Shaping a minibinder for a biotin attachment protein

A lone arginine sits on a loop of this binding site, offering both a positive charge and a long side chain to lean against. Around it, the site includes strand leucines and lysines and several prolines. The target is a biotin attachment protein from Pseudomonadota, possibly just one domain of it, and the binder is a helical, 66-residue minibinder. Every structure and binding verdict here comes from computation rather than experiment.

Target sequence: MAKLKVLLPQFGMGMQDGEIVRWLKSVGDTVADGEPLVEIEAAKTTVEVPSPAAGTLIEIVADEGDTVDVRAHIATIEV

Starting binder: EMSDEEFFEEIYRDFYEENGGSLSPDERAALFASMRLYARFDGMDEARFIRLFRRIAEKYARLRSQ

Co-folded model of the target and the binder:
């Protein structure tokens, strides 16, 4: 069983960070490849971070209301 | 400040080390798909991404055999 970090992608040119708006999944949930995990707000736009792989969401690192940097570790998927 | 190539290698290394220095075909496919996701968001050319992934994978295969 391997642990794959979910990172905040760069959704737009010049994006440096985003705010965690709402987690769409909970620790323990099974997720599909590409399934939306969390809504974030960046540059007045709300976007969804997709799961990078199918697996189980085992850790949420960034809480709702947190501002996180692009490429920061925000969750972990067990694959 | 980490270059794009260093960023992708860090993703690979973290996953590789979590698995004790070896990856099953399924684990390698999951890692490839994950890294490709971030490369696409970054706007990296697909051929360049594939070359980068192969270079990183070869590096870690060589380190294992030492």
């Amino acid at each position: 069983m391997a642990k794959l970090k979910v990172l905040l992608p760069q959704f737009g040119m010049g994006m440096q960070d985003g705010e965690i708006v709402r987690w769409l999944k909970s620790v323990g949930d099974t997720v599909a490849d590409g399934e939306p995990l969390v809504e974030i707000e960046a540059a007045k736009t709300t976007v969804e971070v997709p799961s990078p792989a199918a697996g189980t969401l085992i850790e949420i690192v960034a809480d709702e209301g947190d501002t996180v940097d692009v490429r920061a570790h925000i969750a972990t998927i067990e694959v | 400040e980490m270059s794009d190539e260093e960023f992708f290698e860090e993703i690979y290394r973290d996953f590789y080390e979590e698995n004790g220095g070896s990856l099953s075909p399924d684990e390698r496919a999951a890692l490839f798909a994950s890294m490709r996701l971030y490369a696409r968001f970054d706007g990296m050319d697909e051929a360049r991404f594939i070359r980068l992934f192969r270079r990183i994978a070869e590096k870690y295969a060589r380190l294992r055999s030492q």

At the start, the binder's first helix lies along the target's opening strand, from Ala2 to Leu7. Its second helix reaches from that strand to the target's Pro9, Pro50 and Pro52, and each of these helices offers an aspartate to the arginine, Arg71. Each step makes swaps in the parent, meaning the best design so far.

1. D14M with S34G is predicted to weaken binding greatly, so the parent stays. The binder's Asp14 forms a salt bridge with target Lys5, and its Ser34 rests against target Leu4. The variant cannot be placed reliably, leaving its contacts unknown. Methionine removes a charge and glycine tends to loosen helices, so either swap could be responsible.

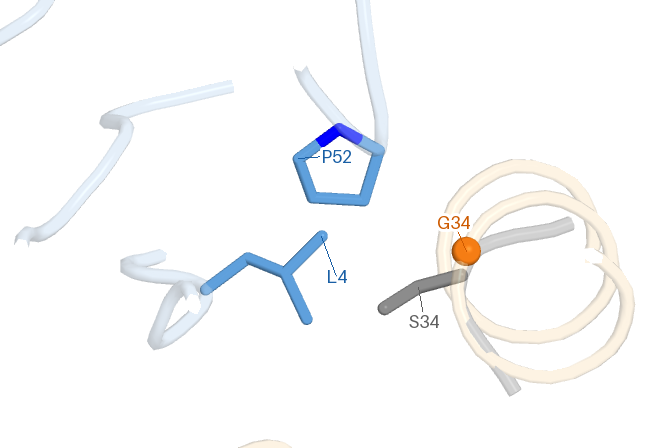
S34G beside target Leu4 and Pro52, with the old side chain in gray, the new in orange and target residues in blue. These views use one predicted model apiece and draw its polar contacts as dashes; the discussion ignores those that don't recur across predictions.

2. D4Q with F41I brings a large predicted loss and is dropped. In the parent, Asp4 pairs with target Arg71, while Phe41 covers target Pro9, Gln10, Phe11 and Pro50. Again the model finds no trustworthy bound arrangement. Neutral glutamine cannot make the salt bridge, and isoleucine may be a poor substitute for a flat ring against prolines.

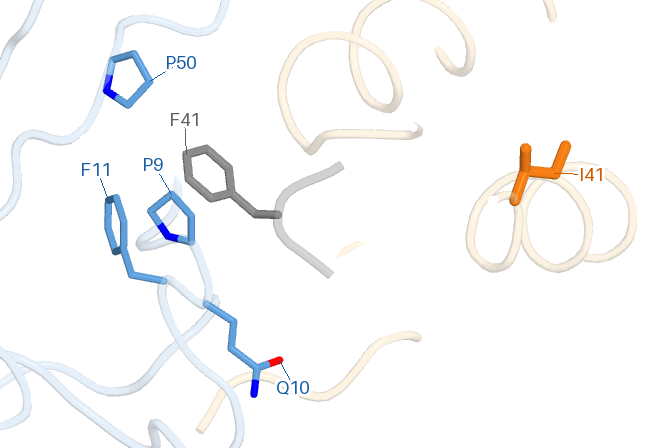
F41I laid onto the parent's pose, with target Pro9, Gln10, Phe11 and Pro50.

3. L37M with R64A is predicted to strengthen binding, and both swaps carry forward. Met37 touches target Pro50 and Pro52, as leucine did, while binder position 64 has no lasting contact before or after. The binder's Ala30 also meets target Val79. Flexible methionine may fit the prolines better, but neither swap is tested alone.

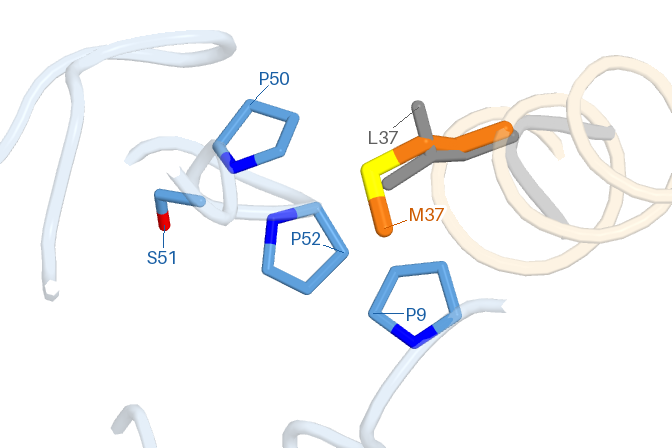
L37M with target Pro9, Pro50, Ser51 and Pro52.

4. Y38M with D42T makes the design much less likely to bind, by the model, and is discarded. Met38 still lies against target Leu7 and Pro9 but loses tyrosine's hydrogen bond to the Leu7 backbone. Thr42 only grazes target Arg71, where aspartate made a salt bridge, and binder Ala30 leaves target Val79. Either lost polar link could explain the drop.

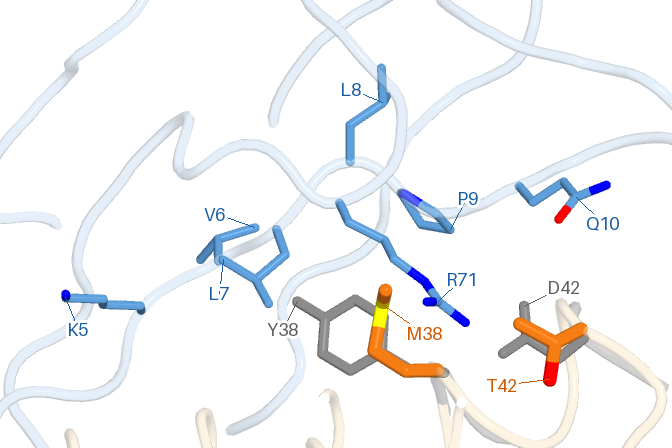
Y38M and D42T with the target's Lys5 to Gln10 stretch and Arg71.

5. F15M with D42E gives a predicted loss, leaving the parent in place. Glu42 preserves the salt bridge to target Arg71. The binder's Phe15 spans target Ala2, Lys3, Leu4 and Val79, whereas methionine reaches only Ala2 and Leu4. Losing the ring's broad coverage seems the likelier cause.

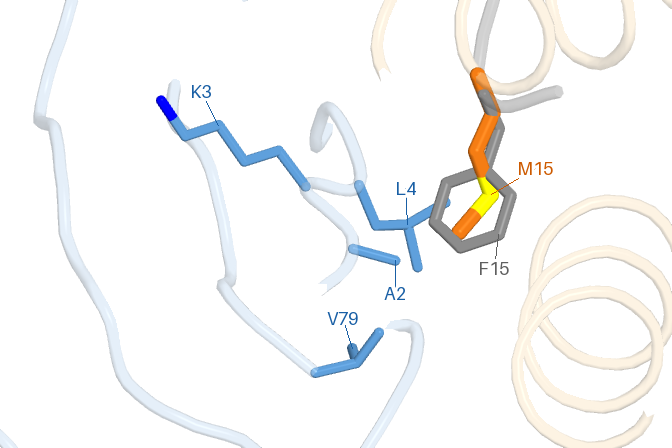
F15M with target Ala2, Lys3, Leu4 and Val79.

6. D26R with A33N yields a predicted gain and becomes the parent. Asp26 had no stable partner, but the longer Arg26 donates a hydrogen bond to the backbone of Val79, the target's last residue. Asn33 merely brushes target Pro52, where alanine brushed both Pro52 and target Asp33, and binder Ala30 slips off Val79. The new hydrogen bond is a plausible, though unisolated, contributor.

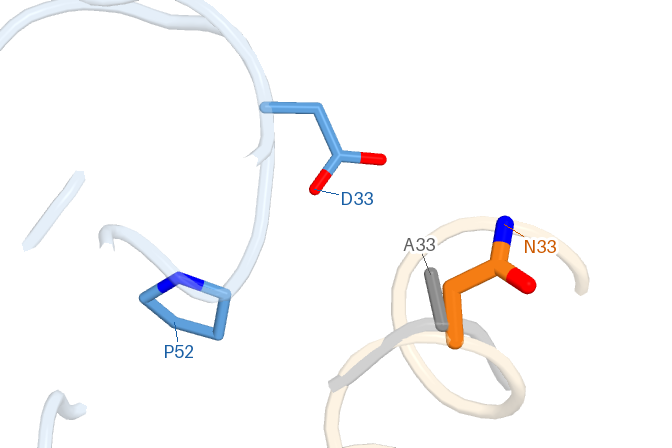
A33N with target Asp33 and Pro52.

7. E18D with G21K leaves predicted binding about the same and is not kept. The shorter Asp18 gives up glutamate's contact with target Lys3, while binder position 21, in a loop, engages the target as neither glycine nor lysine. This suggests that Glu18 adds little.

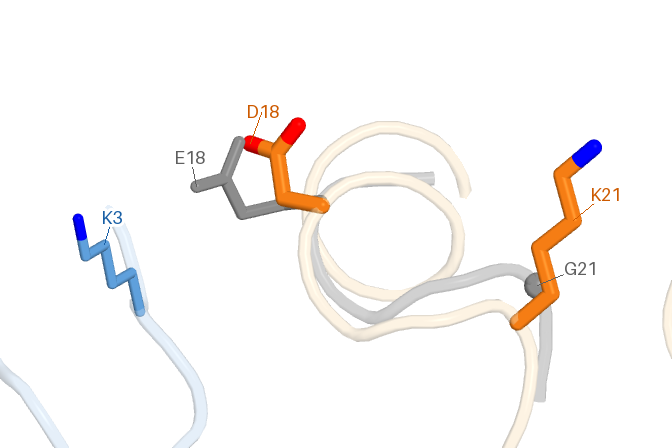
E18D and G21K with target Lys3.

8. F8L with F41Y is more likely to bind, by the model, and both swaps join the parent. Binder position 8 stays off the interface. Tyr41 keeps a ring against target Pro9 and Phe11 but lets go of Gln10 and Pro50, and the backbone of binder Met2 gains a hydrogen bond to target Arg71. The binder may be settling differently, though the contacts do not show which swap helps.

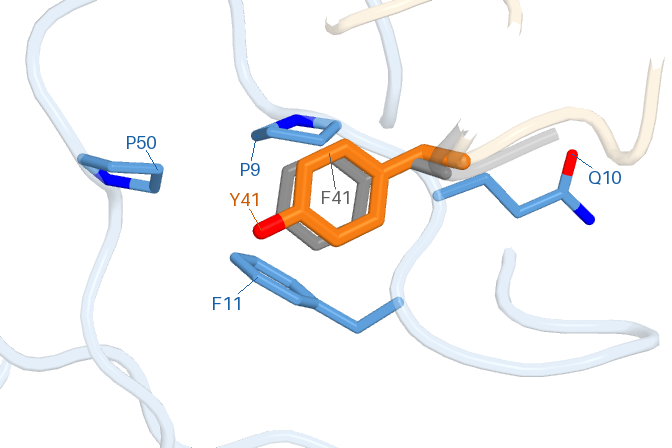
F41Y with target Pro9, Gln10, Phe11 and Pro50.

9. F7W with D14Y is predicted to weaken binding sharply, and the parent stands. Trp7 keeps phenylalanine's contacts with target Leu7 and Arg71. Tyr14 loses the salt bridge to target Lys5 and finds no replacement, while binder Phe15 comes away from target Val79. Together with step 1, this hints that Asp14 matters, although tryptophan's bulk could also hurt.

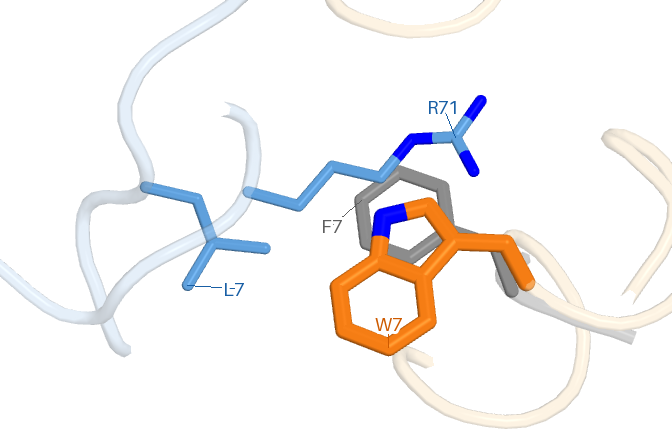
F7W with target Leu7 and Arg71.

10. D4P with Y38M produces a predicted loss and is set aside. Pro4 hardly reaches target Arg71, ending that salt bridge, and Met38 again touches target Leu7 and Pro9 without the backbone hydrogen bond. Nearby packing shifts: binder Ser34 and Tyr41 pick up target Pro52 and Gln10 respectively, while binder Phe15 and Met37 lose Val79 and Pro52. The new contacts apparently fail to compensate.

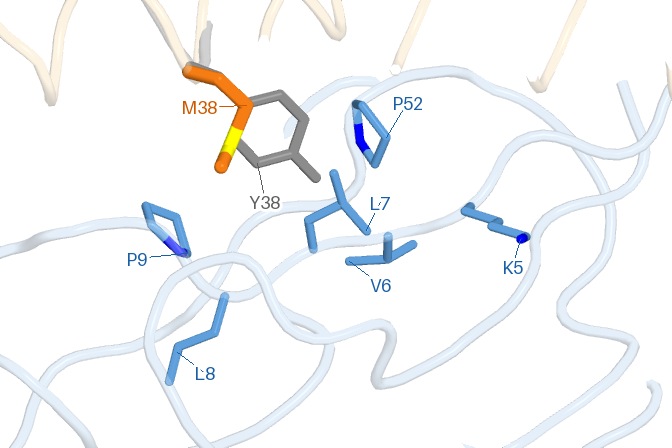
Y38M with the target's Lys5 to Pro9 stretch and Pro52.

11. N19Q with L31V makes no real difference to predicted binding, so the parent is retained. Gln19 sits against target Ala2 just as asparagine did, and Val31 loses only a faint touch on target Leu4. Binder Phe15 also parts from target Val79, suggesting that this contact alone is not decisive.

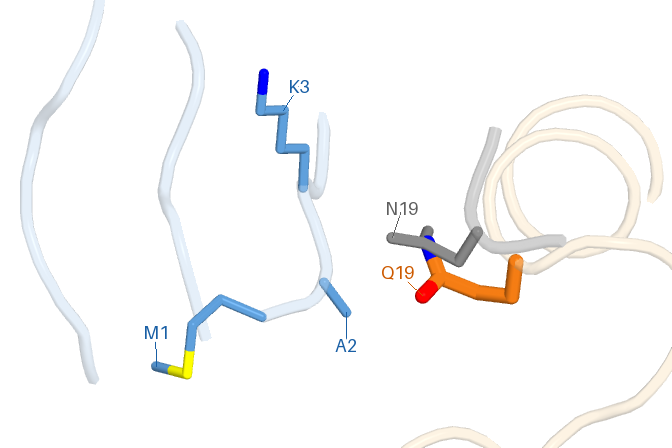
N19Q with target Met1, Ala2 and Lys3.

12. I11Q with F15K is less likely to bind, by the model, and goes no further. Ile11 nestles against target Leu7, but glutamine only skims Leu7 and Lys5. Lys15 trades the ring's broad packing for a hydrogen bond to the target's Lys3 backbone. Binder Asn19 and Glu27 leave target Ala2, although binder Ala30 gains target Leu4. Polar side chains seem poorly suited to covering this greasy part of the strand.

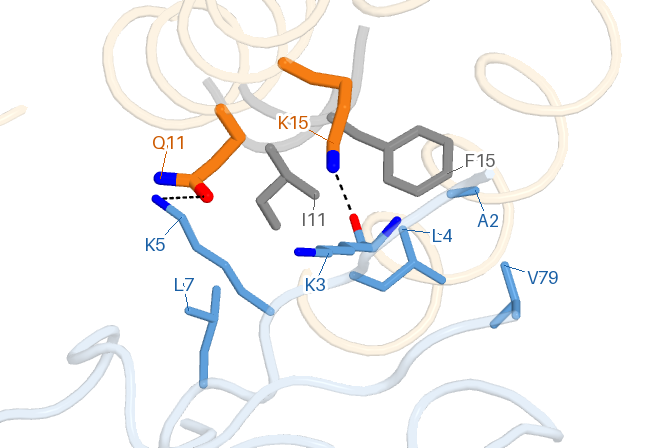
F15K and I11Q with target Ala2 to Lys5, Leu7 and Val79.

13. D4E with N19F is predicted to weaken binding, and neither swap is kept. Glu4 retains the negative charge yet loses the salt bridge to target Arg71. Phe19 keeps asparagine's contact with target Ala2 and adds Met1. Side-chain length may matter at binder position 4, though a cost from the new ring cannot be excluded.

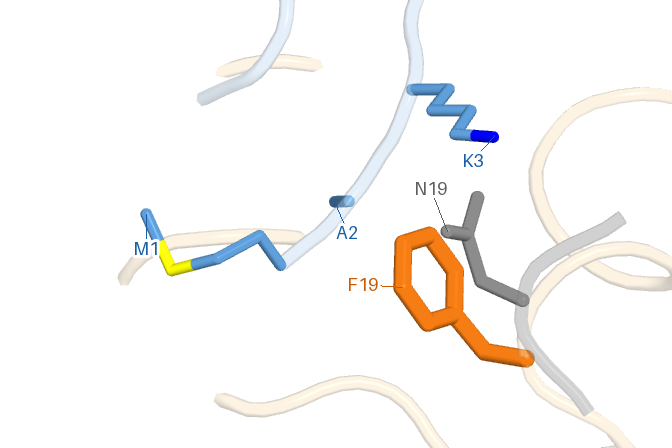
N19F with target Met1, Ala2 and Lys3.

14. S34A with D42G comes out roughly level in predicted binding, and the parent continues. Ala34 takes over serine's contact with target Leu4. Gly42 abandons the salt bridge to target Arg71 and only brushes Gln10. That bridge therefore looks dispensable, which points toward Y38M as the main problem in step 4.

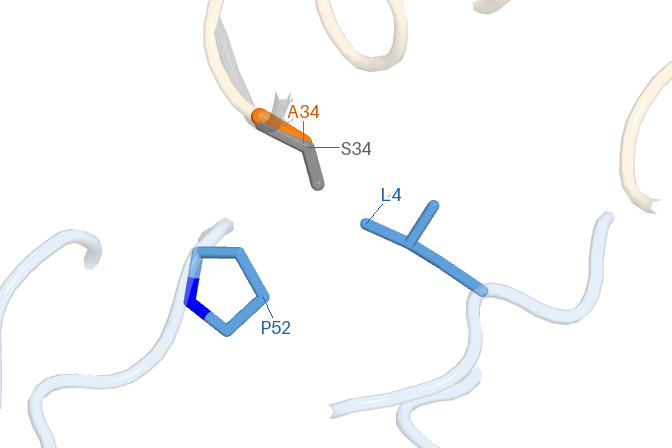
S34A with target Leu4 and Pro52.

15. F7D with S34V causes a steep predicted loss and is rejected. Asp7 gains a salt bridge to target Arg71 but no longer covers Leu7, while Val34 keeps target Leu4 and adds Pro52. Binder Met2 loses its hydrogen bond to Arg71, and binder Phe15 leaves target Val79. An extra charge pair probably cannot replace the ring's nonpolar packing, though valine is also a poor helix former.

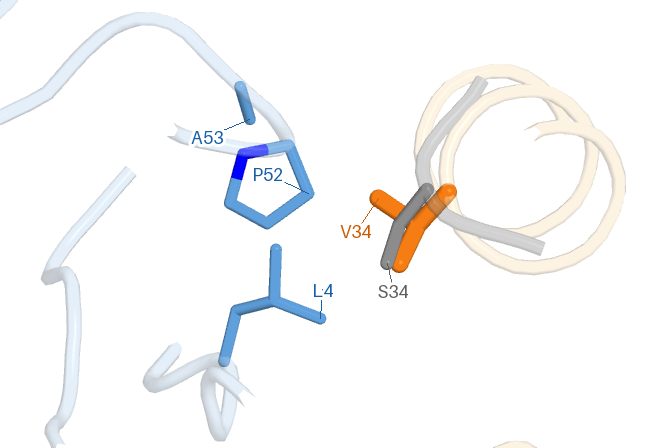
S34V with target Leu4, Pro52 and Ala53.

16. I11M with Y38F is far less likely to bind, by the model, so the parent holds. Met11 touches target Leu7, as isoleucine did. Phe38 keeps target Leu7 and Pro9 and adds Leu8 and Arg71, but lacks the hydroxyl that bonds to the Leu7 backbone. Binder Ser34 replaces Met37 against target Pro52, and binder Phe15 loses target Val79. The missing hydrogen bond is the leading suspect, since every variant without it fares worse, though always alongside another swap.

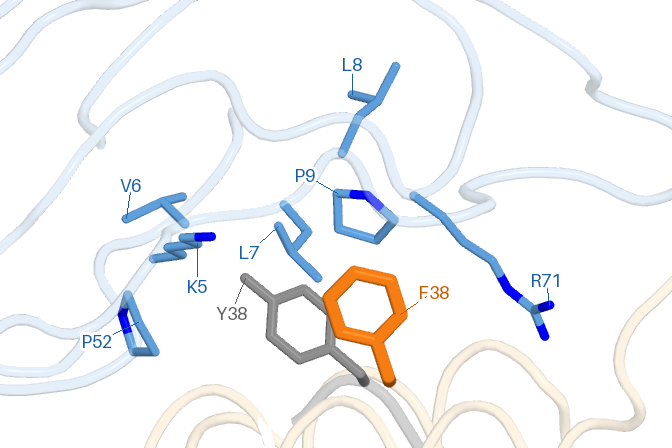
Y38F with the target's Lys5 to Pro9 stretch, Pro52 and Arg71.

The best design is the one made in step 8, carrying F8L, D26R, A33N, L37M, F41Y and R64A. It shows a large predicted gain over the start, and its interface is modelled with confidence. In that final model, binder Ala30 again meets target Val79, while the Arg26 hydrogen bond from step 6 is not among the steady contacts, so that explanation remains tentative.

Final binder: EMSDEEFLEEIYRDFYEENGGSLSPRERAALFNSMRMYARYDGMDEARFIRLFRRIAEKYARLASQ

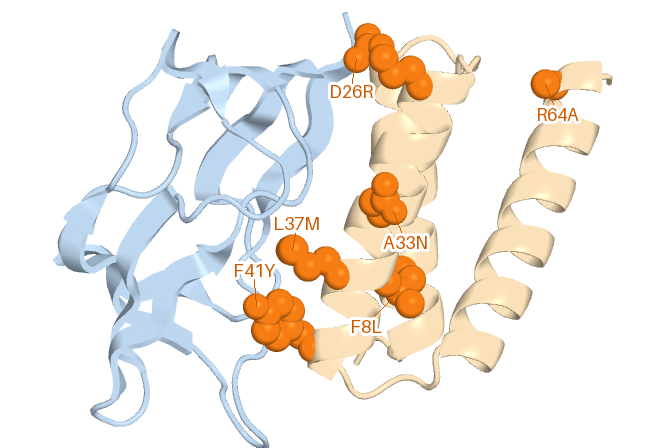
The whole final complex, with the target in pale blue, the binder in pale orange and side chains that differ from the start as orange spheres.

What does this target want from a binder? The predictions favor nonpolar cover for its opening strand, with binder Phe7 and Ile11 over target Leu7 and binder Phe15 across target Ala2 to Leu4. They favor tyrosine at binder position 38, where one side chain supplies both packing and a backbone hydrogen bond. Against the target's prolines, the best design places methionine at 37 and an aromatic ring at 41. Aspartates at binder positions 4 and 14 appear well matched to target Arg71 and Lys5, whereas the binder's Glu18 contact and Asp42 salt bridge look optional.

Because the swaps come in pairs, these preferences are inferences. Still, the predictions argue against putting polar residues on the nonpolar face of the first helix, replacing either of its target-facing aspartates, or giving up the Tyr38 hydroxyl, even in exchange for more contacts.